Q: The target is pyridoxamine 5'-phosphate oxidase from Bacillota: MRRKDREVTDYDAIVGIIEQCDILRIGLADGEYPYIVPLNFAYTVSGTHIDLYVHGAKAGRKYDLMRKNGRCSFEMDIPLRMECITDKKDVTMHYKCVMGTADITFLEGEEKQSAIDGILMARYEQTRDFDYNRSIVAATAVARLSVTSITAMVNSESGGAE

The starting design is an 84-residue minibinder: RRFSDREAARRVLRAVFRRIVFQGGPFTESFALQFLDRVMRRQLGDGAAAARLRERIRREFEEIFASLRSREDVLRYLREVLDR

Where do they meet?

A: The binder's first two helices cover a target site comprising the helix from Asp12 to Gln20, nearby Asp22, the strand from Tyr43 to Val45, and the helix and loop from Asp117 to Asp129. All structures and binding effects here are predicted, not measured.

Q: What does the binder step Phe3Tyr/Arg19His do? Phe3, in a loop, touches target Arg128. Arg19, in helix 1, forms salt bridges with target Glu19 and Glu125 and lies against Ala122 and Arg123.

A: It is strongly disfavored by the calculation, and no reliable pose emerges. Histidine, shorter and mostly neutral, probably cannot replace those bridges, though neither edit is isolated.

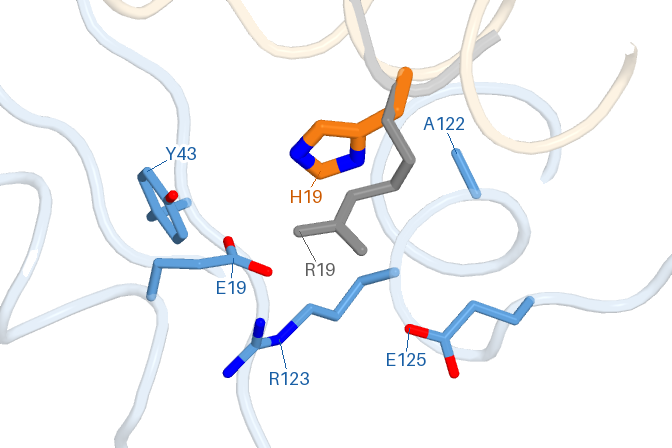
Arg19His laid onto the earlier pose near target Glu19 and Glu125, with the old side chain gray, the new orange and target residues blue. These views use one predicted model apiece and draw its polar contacts as dashes; some don't hold up in repeat predictions, and the text doesn't count them.

Q: And Phe3Asn/Phe22Ile? Phe3 meets target Arg128, while Phe22, in helix 1, rests on target Gly118.

A: The modelled interaction is about unchanged, so the starting design stays. Asn3 has no lasting contact, Ile22 touches target Gly118 and Ile119, and binder Arg18 loses its hydrogen bond to target Asp117. Phe3 may be dispensable, or gains and losses may cancel.

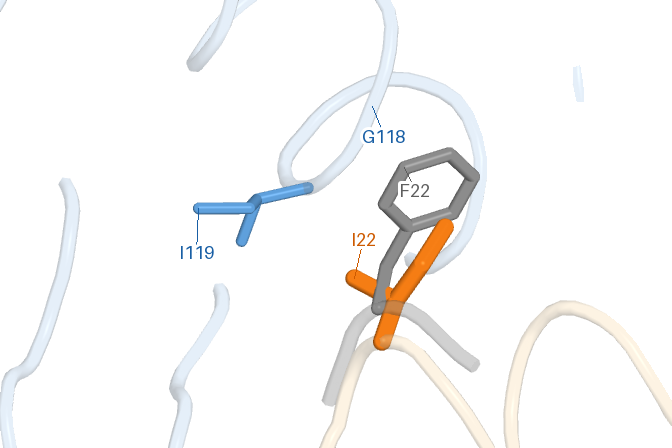
Phe22Ile beside target Gly118 and Ile119.

Q: What about Arg19Asn/Arg42Phe? Both arginines pair with target Glu125, Arg42 from helix 2.

A: This is expected to hurt greatly. The binder cannot be placed reliably, perhaps because that acidic patch loses positive partners.

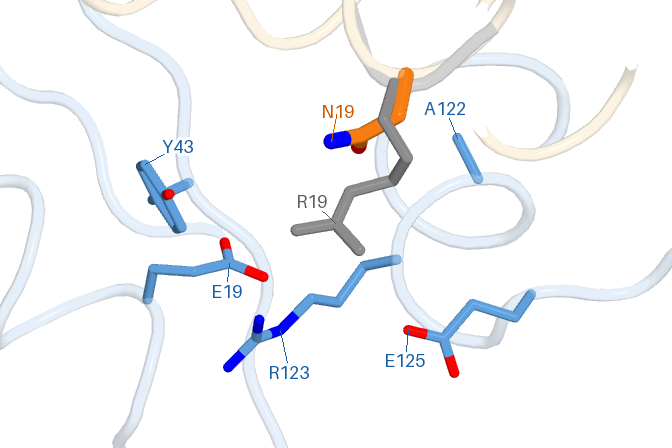
Arg19Asn laid onto the earlier pose near target Glu19 and Glu125.

Q: How does Gln23Trp/Gln34Arg fare? Gln23, in helix 1, hydrogen-bonds to target Tyr43 and, backbone to backbone, Val45. Gln34, in helix 2, grazes target Gly16, Glu19 and Gln20.

A: The calculation disfavors it. The pose is uncertain, so contacts offer no explanation, although tryptophan may be too bulky here.

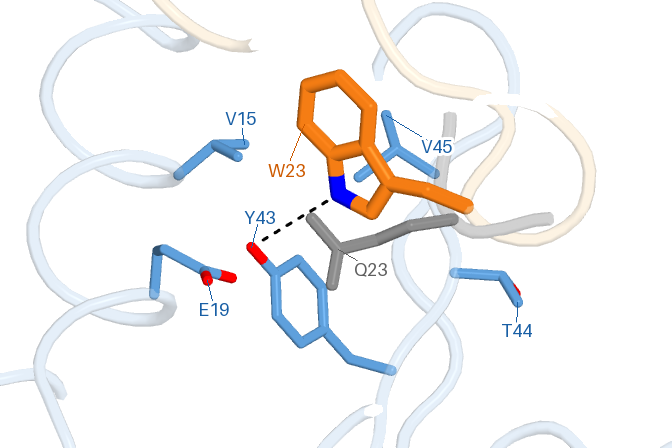
Gln23Trp near target Tyr43, Thr44 and Val45.

Q: And Phe22His/Gln34Arg, changing the ring on target Gly118 and that same lightly engaged glutamine?

A: It is expected to be a weaker binder, again without a dependable pose. Both this step and the previous one contain Gln34Arg, which makes it a suspect without proving it responsible.

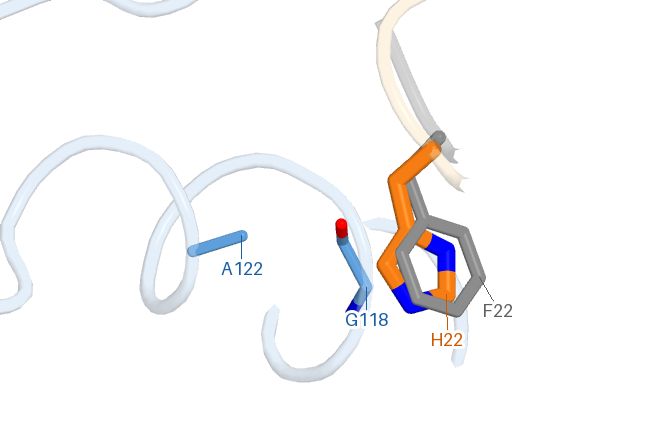
Phe22His near target Gly118 and Ala122.

Q: What happens with Phe22Tyr/Phe35Ile? Phe22 covers target Gly118, and Phe35, in helix 2, leans on target Glu19.

A: The modelled interaction gets stronger, making this the best design so far. Tyr22 only brushes target Thr44, and Ile35 still meets target Glu19. Binder Arg38 gains a hydrogen bond to that glutamate's backbone, and binder Arg42 and Gln43 reach target Q126's place in the loop, though binder Arg19 and Val39 let go of target Glu125. The benefit may come from the helices settling differently.

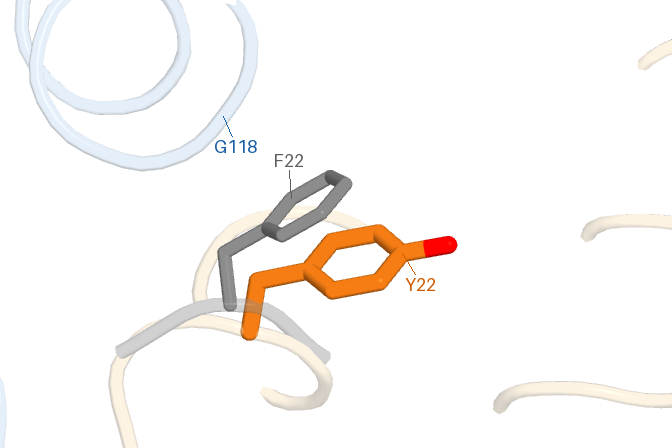
Phe22Tyr beside target Gly118.

Q: Building on that, what of Gln34Leu/Arg52Glu? Gln34 now hydrogen-bonds to target Gln20, while Arg52, in helix 3, has no regular target partner.

A: The pair is expected to help and is carried forward. Leu34 lies across target Gly16, Glu19 and Gln20, while Glu52 stays unengaged. Leucine plausibly covers the surface that glycine leaves open, but the charge reversal could also contribute.

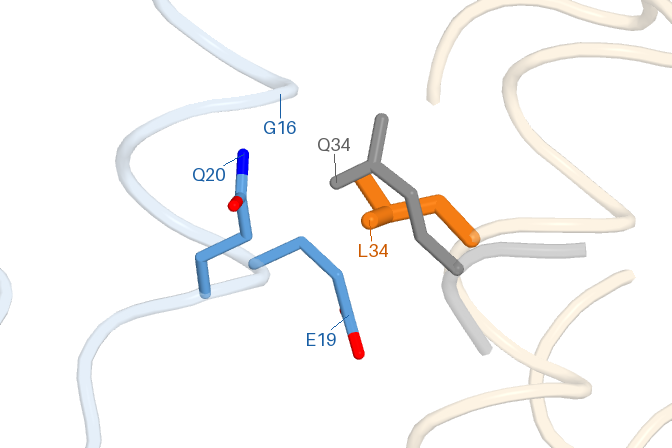
Gln34Leu beside target Gly16, Glu19 and Gln20.

Q: And Gln23Thr/Leu34Arg? Gln23 now hydrogen-bonds to target Glu19 as well as Tyr43, and Leu34 covers the patch around target Gly16.

A: The modelled interaction weakens. Thr23 still touches target Tyr43 and keeps the backbone bond to Val45, but the side-chain hydrogen bonds go. Arg34 sits near target Lys96, suggesting repulsion, and binder Arg38 loses its salt bridge to target Glu19.

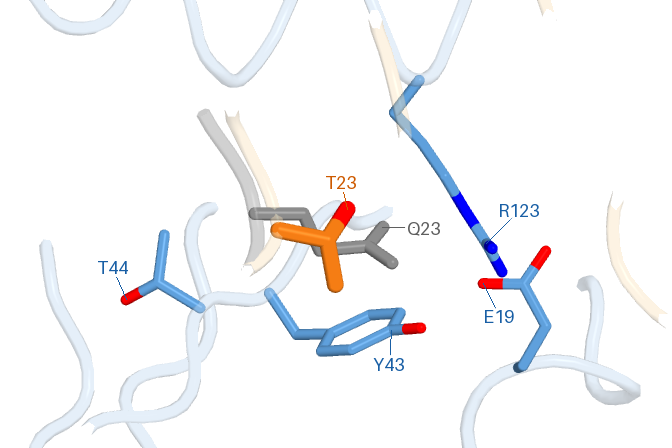
Gln23Thr near target Glu19 and Tyr43.

Q: What about Phe31Gln/Leu34Asn? Together these helix 2 residues cover target Val15, Gly16, Glu19 and Gln20.

A: A much weaker binder is expected. Gln31 hydrogen-bonds to target Tyr43 and Asn34 touches target Glu19, while binder Arg38 loses its bridge there. New contacts elsewhere apparently cannot offset the lost hydrophobic cover.

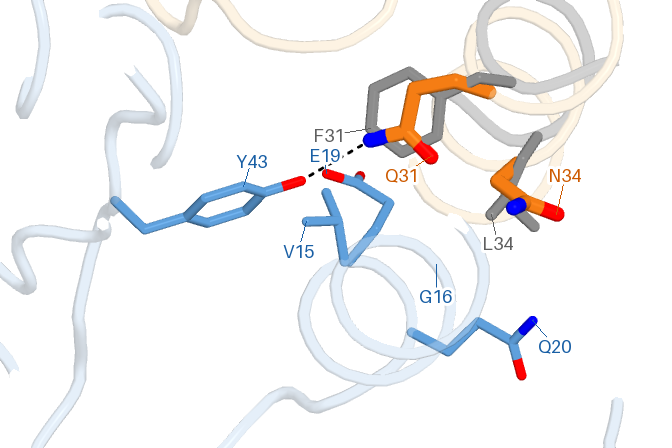
Phe31Gln/Leu34Asn near target Val15, Gly16, Glu19, Gln20 and Tyr43.

Q: How about Gln23Tyr/Val39Ser? Gln23 links target Glu19 and Tyr43, while Val39, in helix 2, currently lacks a stable contact.

A: The calculation heavily disfavors it and yields no trustworthy pose. As with tryptophan, a ring may fit poorly at binder position 23.

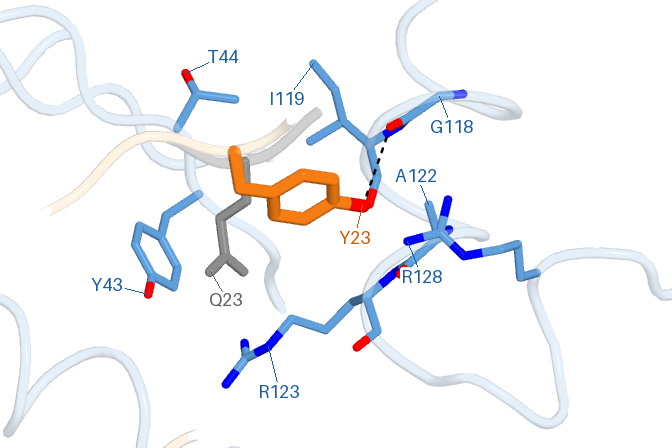
Gln23Tyr near target Tyr43, Ile119 and Arg123.

Q: And Gln23Ser/Pro26Arg? Alongside that same glutamine, it changes a loop proline resting on target Asp12 and Val15.

A: It is expected to hurt. Arg26 forms a salt bridge with target Asp12 but leaves Val15. Ser23 keeps the backbone bond, yet seems too short to hydrogen-bond to target Glu19 and Tyr43.

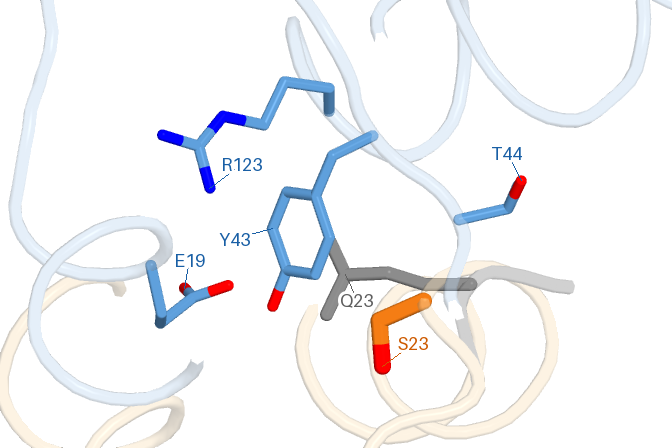
Gln23Ser near target Glu19 and Tyr43.

Q: What does Ala15Ile/Arg19Lys do in helix 1? Ala15 has no persistent contact. Arg19 pairs with target Glu19 and touches Ala122 and the like-charged Arg123.

A: It is favored by the calculation and becomes the best design so far. Ile15 meets target Glu125, while Lys19 forms a salt bridge with that glutamate and hydrogen-bonds to the backbone of target Ala122 and Arg123. Lysine's compact charged tip may suit the carbonyls at this helix end, though the edits share the credit.

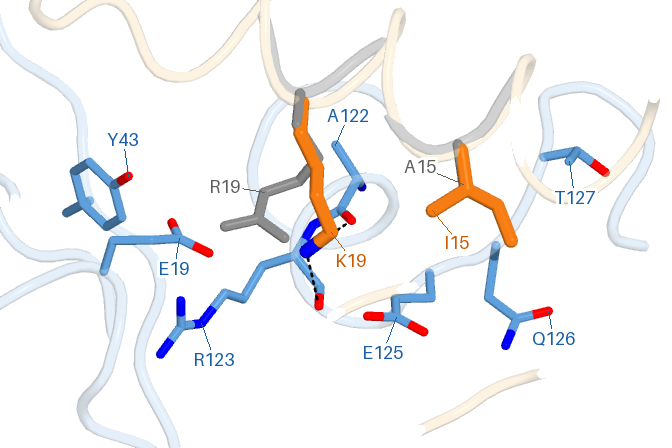
Ala15Ile/Arg19Lys near target Ala122, Arg123 and Glu125.

Q: And Tyr22Thr/Leu34Ser? Tyr22 now lies over target Gly118 and Ala122, and Leu34 over target Gly16, Glu19 and Gln20.

A: The modelled interaction gets much weaker. Thr22 retains only target Ala122, Ser34 skims target Glu19, and binder Lys19 loses its bonds to the target backbone. The smaller side chains probably leave both patches underfilled.

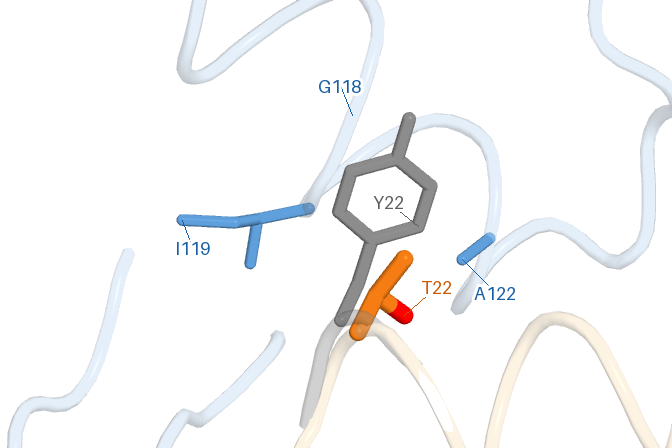
Tyr22Thr near target Gly118, Ile119 and Ala122.

Q: What of Arg18Glu/Gln23Asn? Arg18, in helix 1, hydrogen-bonds to the backbone of target Asp117 and Gln126 and touches Thr127. Gln23 holds target Glu19, Tyr43 and Val45.

A: This is expected to hurt badly. Glu18 merely grazes target Arg128, and Asn23 bonds to target Glu19 but loses the strand. Binder Lys19 and Leu34 also shed contacts. Likely factors are glutamate's inability to donate hydrogen bonds to carbonyls and asparagine's shorter reach.

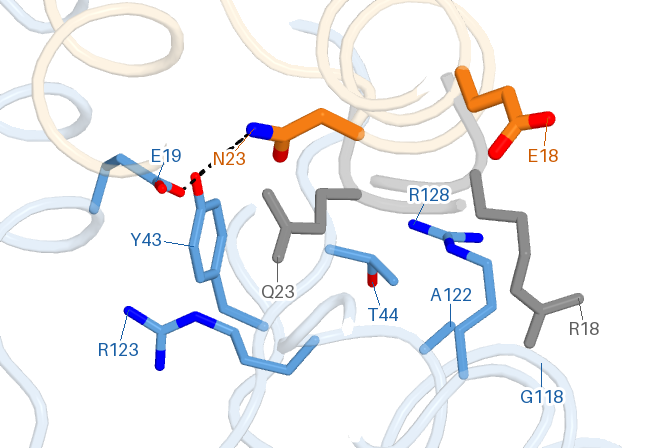
Arg18Glu/Gln23Asn near target Glu19, Tyr43 and Arg128.

Q: And Gln23Arg/Arg42Met? Gln23 has those same partners, and Arg42 pairs with target Asp22 and Glu125.

A: It is sharply disfavored by the calculation. Arg23 keeps target Tyr43 and Val45 but not Glu19, Met42 finds no lasting partner, and binder Lys19 trades its backbone bonds for a bridge to target Glu19. Both the lost Arg42 bridges and this rearrangement may matter.

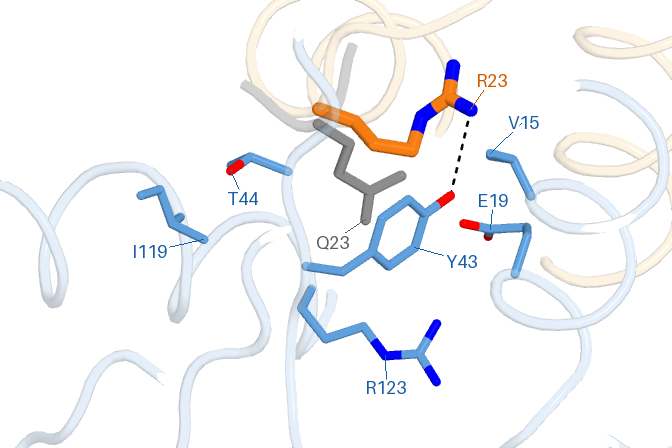
Gln23Arg near target Glu19, Tyr43 and Arg123.

Q: Which design comes out best overall?

A: The one carrying Ala15Ile/Arg19Lys/Phe22Tyr/Gln34Leu/Phe35Ile/Arg52Glu. It is expected to be a far stronger binder than the start, and its interface is confidently predicted: RRFSDREAARRVLRIVFRKIVYQGGPFTESFALLILDRVMRRQLGDGAAAAELRERIRREFEEIFASLRSREDVLRYLREVLDR

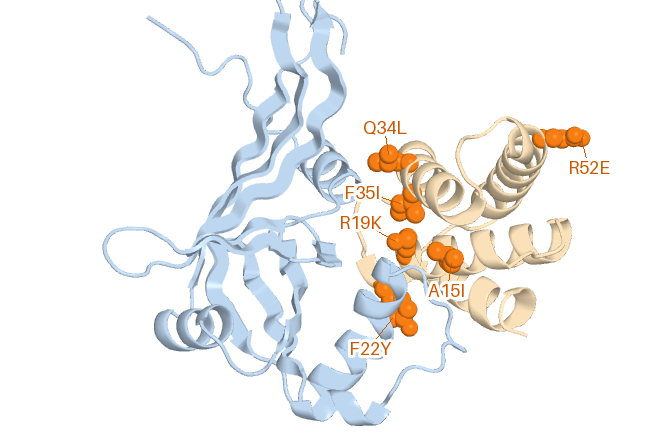
The final complex, with the target pale blue, the binder pale orange and side chains that differ from the start as orange spheres.

Q: So what does this target want from a binder?

A: Since the edits come in pairs, individual preferences are inferences. The predictions favor hydrophobic cover from binder Phe31 and Leu34 around target Gly16, with binder Ile35 alongside. They also favor a sizeable, largely nonpolar side chain at binder position 22, over target Gly118. Glutamine seems to suit binder position 23, linking target Glu19 and Tyr43, and every step replacing it is disfavored.

Around this core, the predictions favor positive side chains: binder Arg18 and Lys19 for target backbone carbonyls, and binder Lys19, Arg38 and Arg42 for the target's acidic Glu19, Asp22 and Glu125, with binder Ile15 against the last. They argue against removing those charges, putting polar residues at binder positions 31 and 34, or placing arginine near target Lys96.